# Tuning an antibody Fv against YfcL, mutation by mutation

The target is the YfcL protein from Marinomonas primoryensis, and the sequence used here may be a single domain of it. The antibody sits on a mostly helical site where aromatic and aliphatic side chains lie among acidic ones.

Target sequence: MTITFAERADQLCDRLREMEHHAEEGDQLFYCAYLLGLLGLHSGTEGEGQKVFDNAFTTILQETLEVEGVMESDQENITALWETICKKEIS

Starting Fv: VH: EVQLVESGGGLIQPGGSLRLSCVVSGFTLQLYMMSWIRQAPGKGLEWVSVIIHGDRAEYADSVKGRFTISRDSSQNTLYLQMNSLRAEDTAVYYCARYGRSFDAWGQGTLVTVSS VL: DIQMTQSPSPLSASVGDRVTITCQASQDISDRLNWYQQKPGKAPKLLIHDATSLQAGVPSRFSGSGSGTDFTFTISSLQPEDIATYYCQQSYNFTITFGGGTKVEIK

Co-folded model of the target and the binder:
Amino acid sequence: MTITFAERADQLCDRLREMEHHAEEGDQLFYCAYLLGLLGLHSGTEGEGQKVFDNAFTTILQETLEVEGVMESDQENITALWETICKKEIS
Amino acid sequence: EVQLVESGGGLIQPGGSLRLSCVVSGFTLQLYMMSWIRQAPGKGLEWVSVIIHGDRAEYADSVKGRFTISRDSSQNTLYLQMNSLRAEDTAVYYCARYGRSFDAWGQGTLVTVSS
Amino acid sequence: DIQMTQSPSPLSASVGDRVTITCQASQDISDRLNWYQQKPGKAPKLLIHDATSLQAGVPSRFSGSGSGTDFTFTISSLQPEDIATYYCQQSYNFTITFGGGTKVEIK
Repeated sequence: MTITFAERADQLCDRLREMEHHAEEGDQLFYCAYLLGLLGLHSGTEGEGQKVFDNAFTTILQETLEVEGVMESDQENITALWETICKKEIS
Repeated sequence: EVQLVESGGGLIQPGGSLRLSCVVSGFTLQLYMMSWIRQAPGKGLEWVSVIIHGDRAEYADSVKGRFTISRDSSQNTLYLQMNSLRAEDTAVYYCARYGRSFDAWGQGTLVTVSS
Repeated sequence: DIQMTQSPSPLSASVGDRVTITCQASQDISDRLNWYQQKPGKAPKLLIHDATSLQAGVPSRFSGSGSGTDFTFTISSLQPEDIATYYCQQSYNFTITFGGGTKVEIK
């Protein structure tokens, strides 16, 4: 059974909301909010496959961070958060 | 170039309502936290509200239940719906982009609440 | 809510003086403290973020220090164009608060 892009985006948003819930302060909340916003912009994309979605989103994230002129340290932390949530596995 | 332009201020009687708008350009509105900050004449800065993501928002106690922050990413516009206005809401209202700090501000729009 | 107590207010100094403004938080906020300059009739301008980091284009005579509850903003040699009101602001949580402001004047 192959996860749809919509289902994958929802799964990733749920992971981010869980991390946001446990974060007490500042920078973690900003990084979660950034990824939630970007996932929301792309939640209507049709397709199937976890790896296909995650690879496409990684490219979108890298391009968006560059175009938006996000500070380098914030780019690094947002990217690290993305890598953390996309590697969470379901056995 | 990042720009924020507020509008919708004016003179209103106590108990009235106004809707402020902030049109943005030079960045993707949905990716940033956005805030309203006000400044009463001759007074300091007072935070009013922040929209964090989706429909998650926070409000200062002085405006809870009366003010609503929202945004429309397709129109690049942030809103502040102000209901049940009081004389103490008289201020210049700024919209500002927020992340680690308020690094971009509009020039403000004046709201005067007076009989 | 995190209270931000700012002093002195107001402040008068001569051109060339070292000016120091302090900001005290009611709880530990780590380095989550920003400084803004506001000239009359203008929107505030970010000078320093995260207690010590100078925004691009901000003159090197401005600096910030501190962490935890006690923070300091310094103008090493006051210039005429530095006449403004200065605000601190905590970014530790989403119930955002500003200090009361320090109006700097030339005597």

All structures and outcomes here are computed rather than measured, with each effect judged by comparing how modelled interfaces score. HC and LC mark the antibody's heavy and light chains, each numbered sequentially, and the parent is the best design so far.

In the starting model, HC T28 and HC Y32 hydrogen-bond to target E68, while HC L31 lies against target Y34, G37, L38 and E68. HC H53 and HC R56 engage target E20. HC R100 forms salt bridges with target D27 and D74, and LC R32 also pairs with target D27.

## 1. HC G99F and HC R100L

Making HC G99F and HC R100L together in CDR-H3 leaves predicted binding about the same. The glycine only grazes target F30, whereas phenylalanine lies against target F30, Y31, Y34 and D74. Leucine at HC 100 touches target D27, F30 and Y31, but gives up arginine's salt bridges and its hydrogen bond to target Y31.

One reasonable reading is that the added packing and the lost polar contacts cancel. The starting design remains the parent.

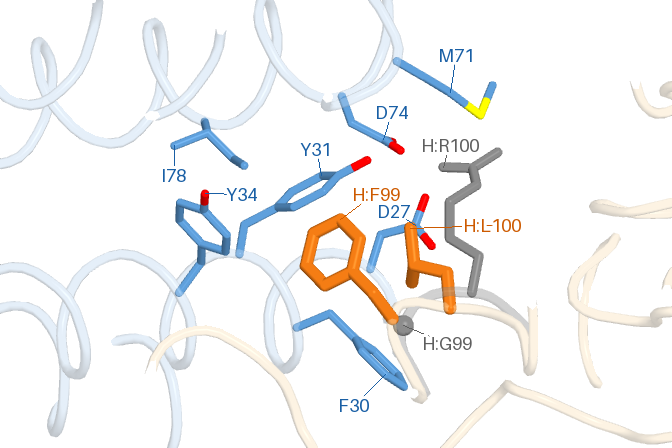
HC G99F and HC R100L near target D27, F30, Y31, Y34 and D74, with old side chains gray, new ones orange and target residues blue. Here and below, any dashes link polar atoms that lie close in one sampled model; some don't hold up in repeat predictions, and the text doesn't count them.

## 2. HC G99F and LC N93S

The candidate combining HC G99F with LC N93S is a better predicted binder. Phenylalanine again meets target F30, Y31, Y34 and D74, this time with HC R100 intact. HC Y98, HC R100 and LC F94 also gain contact with target F30. In CDR-L3, the asparagine only brushes target E25, and serine has no lasting contact.

Covering the aromatic patch while keeping the arginine is the likeliest explanation, although neither mutation is tested alone. Both carry forward.

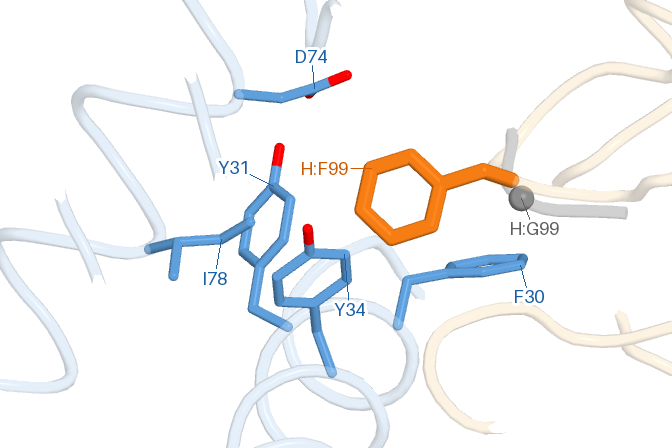
HC G99F beside target F30, Y31, Y34, D74 and I78.

## 3. HC L31Y and LC H49S

Pairing HC L31Y with LC H49S is expected to hurt. In CDR-H1, tyrosine keeps leucine's contact with target L38 but trades target Y34, G37 and E68 for L41 and T64. In the light-chain framework, histidine rests on target M71, which the shorter serine hardly reaches.

The ring may be too bulky for leucine's spot, but the pair doesn't tell us which mutation is responsible. Neither is kept.

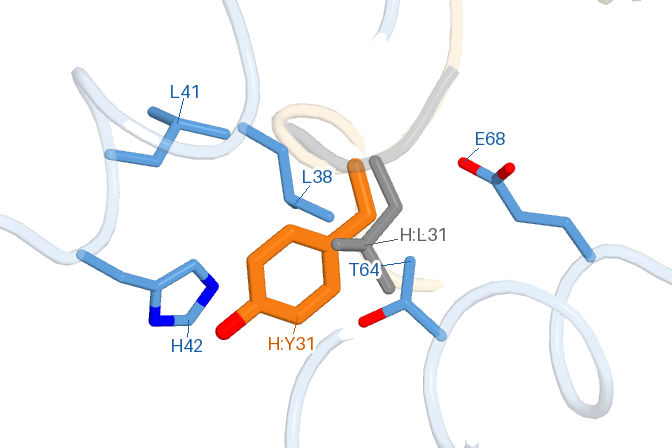
HC L31Y near target L38, L41, T64 and E68, with the old binder laid onto the new pose.

## 4. LC H49I

LC H49I makes little difference to predicted affinity. Isoleucine loses the histidine's contact with target M71 and finds no steady replacement. That suggests this framework contact is dispensable, and it points tentatively to HC L31Y as the trouble in candidate 3. The parent stays.

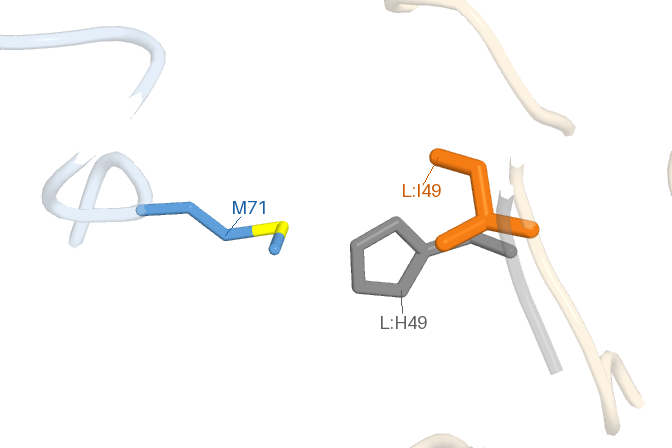
LC H49I next to target M71.

## 5. HC R56T

With HC R56T, predicted binding is essentially unchanged. This CDR-H2 arginine forms a salt bridge with target E20, while threonine makes no consistent contact. A salt bridge can be worth little once the cost of removing water from both charges is paid, which may be the case here. The arginine is retained.

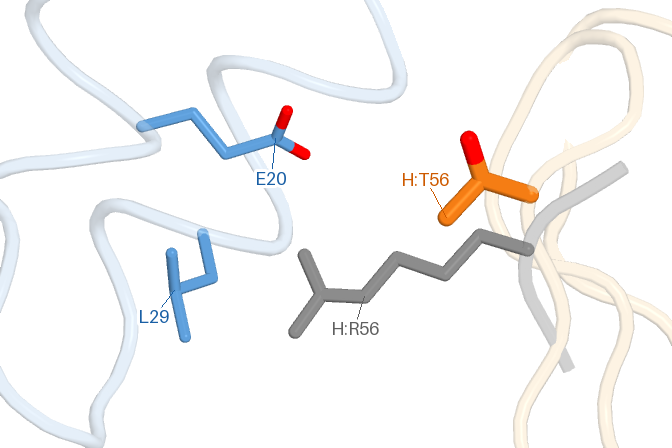
HC R56T with target E20 and L29.

## 6. HC Q30M

HC Q30M is expected neither to help nor to hurt. Glutamine in CDR-H1 touches target G37 and L41, and methionine keeps only the latter contact. Elsewhere, LC R32 settles against target D27. A more hydrophobic side chain seems to offer nothing extra here, so the parent stands.

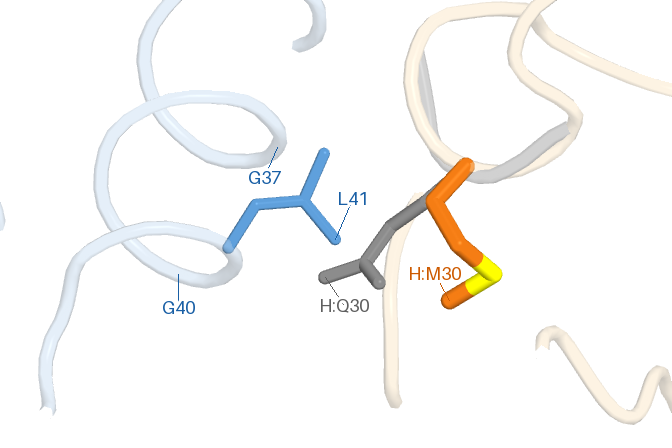
HC Q30M alongside target G37, G40 and L41.

## 7. HC Q30R and HC F99M

Predicted affinity is lower with HC Q30R plus HC F99M. Arginine keeps the contact with target L41 and loses G37, as methionine does in candidate 6. At HC 99, the ring's broad contact with target F30, Y31, Y34 and D74 shrinks to a faint touch on target M71 and D74.

Lost aromatic packing is the more plausible cause, though the new charge at HC 30 could contribute. Both mutations are dropped.

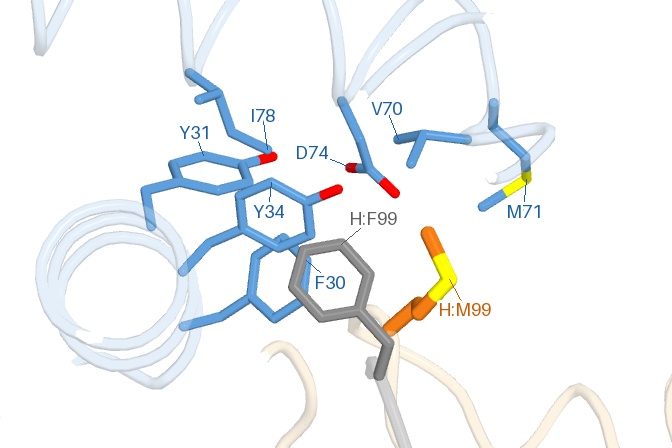
HC F99M among target F30, Y31, Y34, M71 and D74.

## 8. HC Y98M

HC Y98M gives a poorer predicted binder. Either side chain at this CDR-H3 position contacts target F30, but the surroundings shift: HC F99 leaves target F30 and picks up I78. New contacts from LC R32 to target D27 and from LC Y92 to target G26 don't compensate.

The tyrosine may help hold its neighbour over the aromatic patch, a job that flexible methionine could do less well. HC Y98 stays.

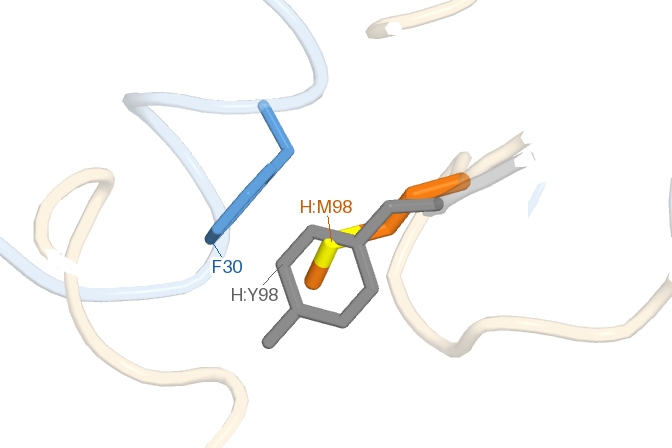
HC Y98M beside target F30.

## 9. HC E58K

Predicted binding is stronger with HC E58K in CDR-H2. Neither glutamate nor lysine makes steady contact with the target, and HC R100 even loses its salt bridge to target D27, so the contacts don't explain the gain.

Longer-range electrostatics might, since swapping a negative charge for a positive one should suit an acidic target. This candidate becomes the parent.

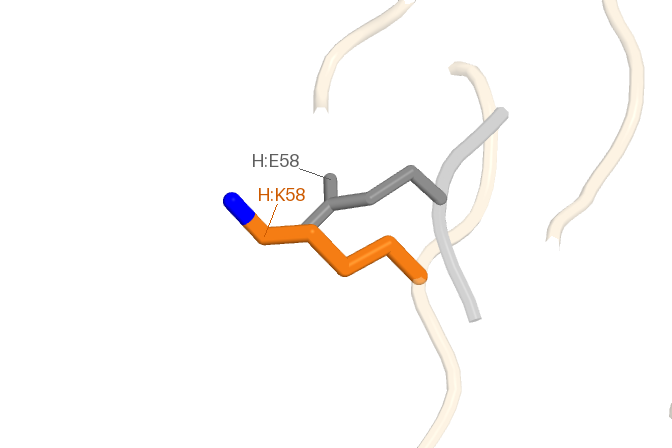
HC E58K, with no target residue close enough to be drawn.

## 10. HC F27R

HC F27R is expected to hurt badly. Phenylalanine only skims target E68, and arginine only skims target V67. The larger changes are further along CDR-H1, where HC T28 loses its backbone hydrogen bond to target E68 and HC Q30 loses both its packing and its hydrogen bond to target G37.

The phenylalanine probably supports the loop's shape, which would explain why a residue with so little contact matters. HC R100 regains its bridge to target D27, but that is not enough, and the mutation is discarded.

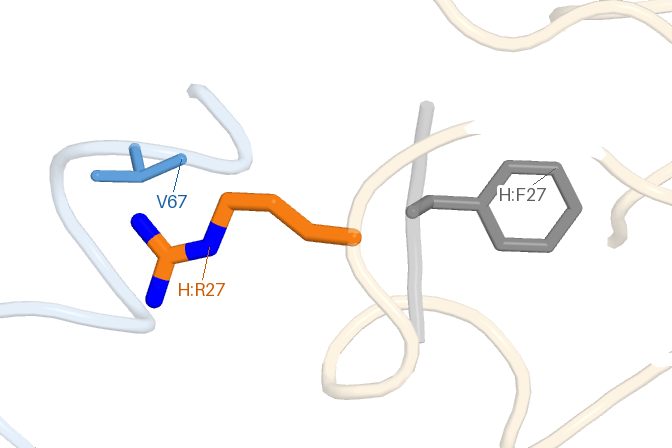
HC F27R near target V67, with the old binder superimposed on the new pose.

## 11. HC L31F

HC L31F makes a much poorer predicted binder. Phenylalanine retains target Y34, L38 and E68 and adds L41 and T64, but loses G37. Elsewhere, HC R100 again bridges to target D27, and LC S93 meets target E25.

Glycine leaves a shallow hollow on a helix, and leucine may fit the one at target G37 better than a flat ring does. Tyrosine in candidate 3 loses the same contact. The parent keeps leucine.

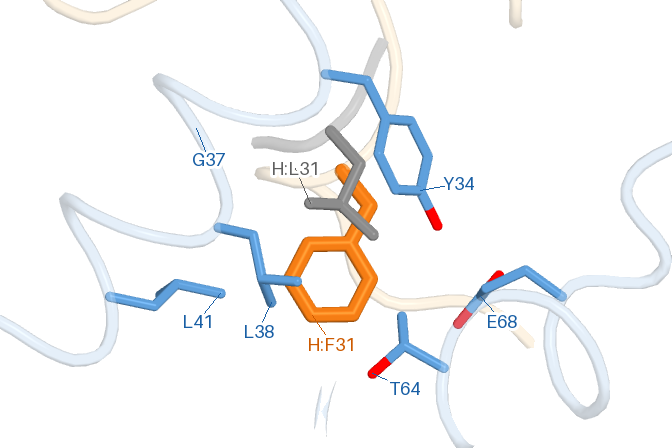
HC L31F among target Y34, G37, L38, L41, T64 and E68.

## 12. HC L31N

Predicted affinity is far lower with HC L31N. Asparagine still touches target Y34 and G37 and hydrogen-bonds to the backbone of target L38, but leucine's packing against target L38 and E68 is gone. HC F27 and HC Y32 gain contacts without making up the difference.

Since asparagine reaches target G37 and still fares badly, this position appears to need hydrophobicity as well as a compact shape. The parent is unchanged.

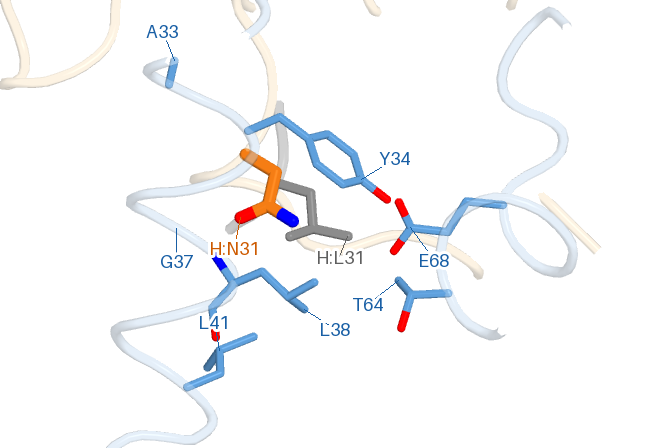
HC L31N with target Y34, G37, L38 and E68.

## 13. LC Y92F

LC Y92F leaves predicted affinity about level. The CDR-L3 tyrosine makes only glancing contact with target G26, and phenylalanine is similarly marginal at target E25 and G26. The hydroxyl seems to contribute little, and the mutation is not carried forward.

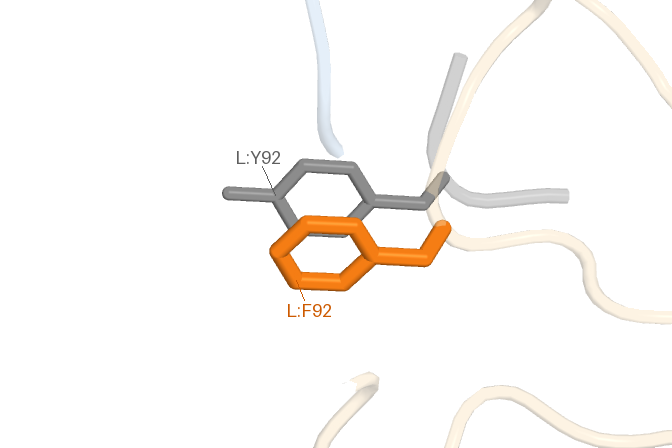
LC Y92F, with no target residue near enough to appear.

## 14. LC R32K

LC R32K in CDR-L1 is expected to help. Lysine preserves the salt bridge with target D27, while HC Y32 gains packing against target Y34 and HC R100 against target Y31.

The smaller charged group may let the heavy chain settle closer to the aromatic patch while still satisfying the aspartate. This candidate is the new parent.

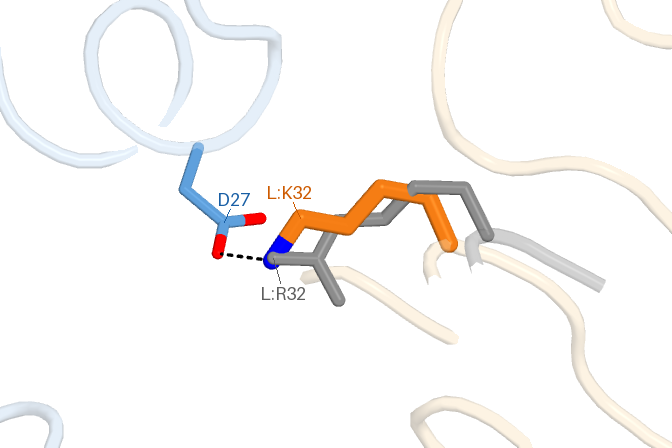
LC R32K beside target D27.

## 15. HC R56Y and LC K32F

With HC R56Y and LC K32F, predicted binding is much weaker. Each mutation replaces a salt bridge with simple packing, tyrosine against target E20 and phenylalanine against target G26 and D27. Other contacts also go: HC L31 loses target G37, HC F99 loses target Y34, and HC R100 no longer packs against target Y31.

Candidate 5 tolerates losing the bridge to target E20, so LC K32F is the stronger suspect, although a bulky ring at HC 56 may have its own cost. Neither mutation is kept.

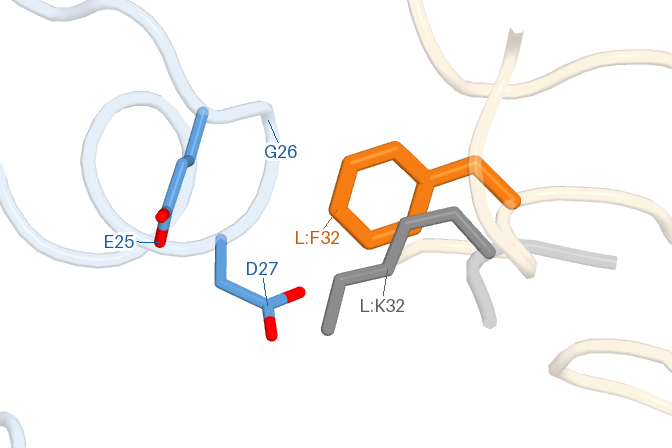
LC K32F near target E25, G26 and D27.

## The final design

The best design is candidate 14, which carries HC E58K, HC G99F, LC R32K and LC N93S. It is a far better predicted binder than the start, and its interface is modelled with confidence.

Final Fv: VH: EVQLVESGGGLIQPGGSLRLSCVVSGFTLQLYMMSWIRQAPGKGLEWVSVIIHGDRAKYADSVKGRFTISRDSSQNTLYLQMNSLRAEDTAVYYCARYFRSFDAWGQGTLVTVSS VL: DIQMTQSPSPLSASVGDRVTITCQASQDISDKLNWYQQKPGKAPKLLIHDATSLQAGVPSRFSGSGSGTDFTFTISSLQPEDIATYYCQQSYSFTITFGGGTKVEIK

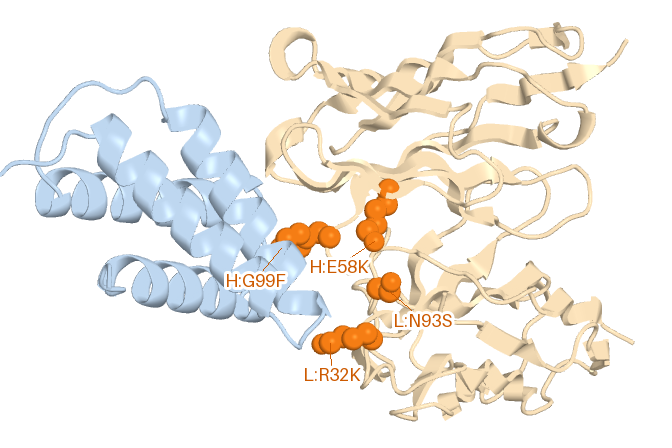
The whole final complex, with the target pale blue, the binder pale orange and side chains that differ from the start as orange spheres.

## What this target wants

The predictions favor aromatic rings at HC 98 and HC 99 over the patch formed by target F30, Y31 and Y34, with HC R100 alongside to engage target Y31 and D74. In CDR-H1 they favor leucine at HC 31 against target G37 and L38, and phenylalanine at HC 27, probably to support the loop from which HC T28 and HC Y32 hydrogen-bond to target E68.

They also favor positive charge in particular places: lysine at LC 32 facing target D27, and lysine at HC 58 despite its lack of direct contact. HC 30, HC 56, LC 49 and LC 92 each tolerate the one substitution tried there alone.

The changes to avoid, going by the predictions, are an aromatic ring or asparagine at HC 31, arginine at HC 27 and methionine at HC 98. Methionine at HC 99 and phenylalanine at LC 32 also look unfavorable, though each is seen only alongside another mutation.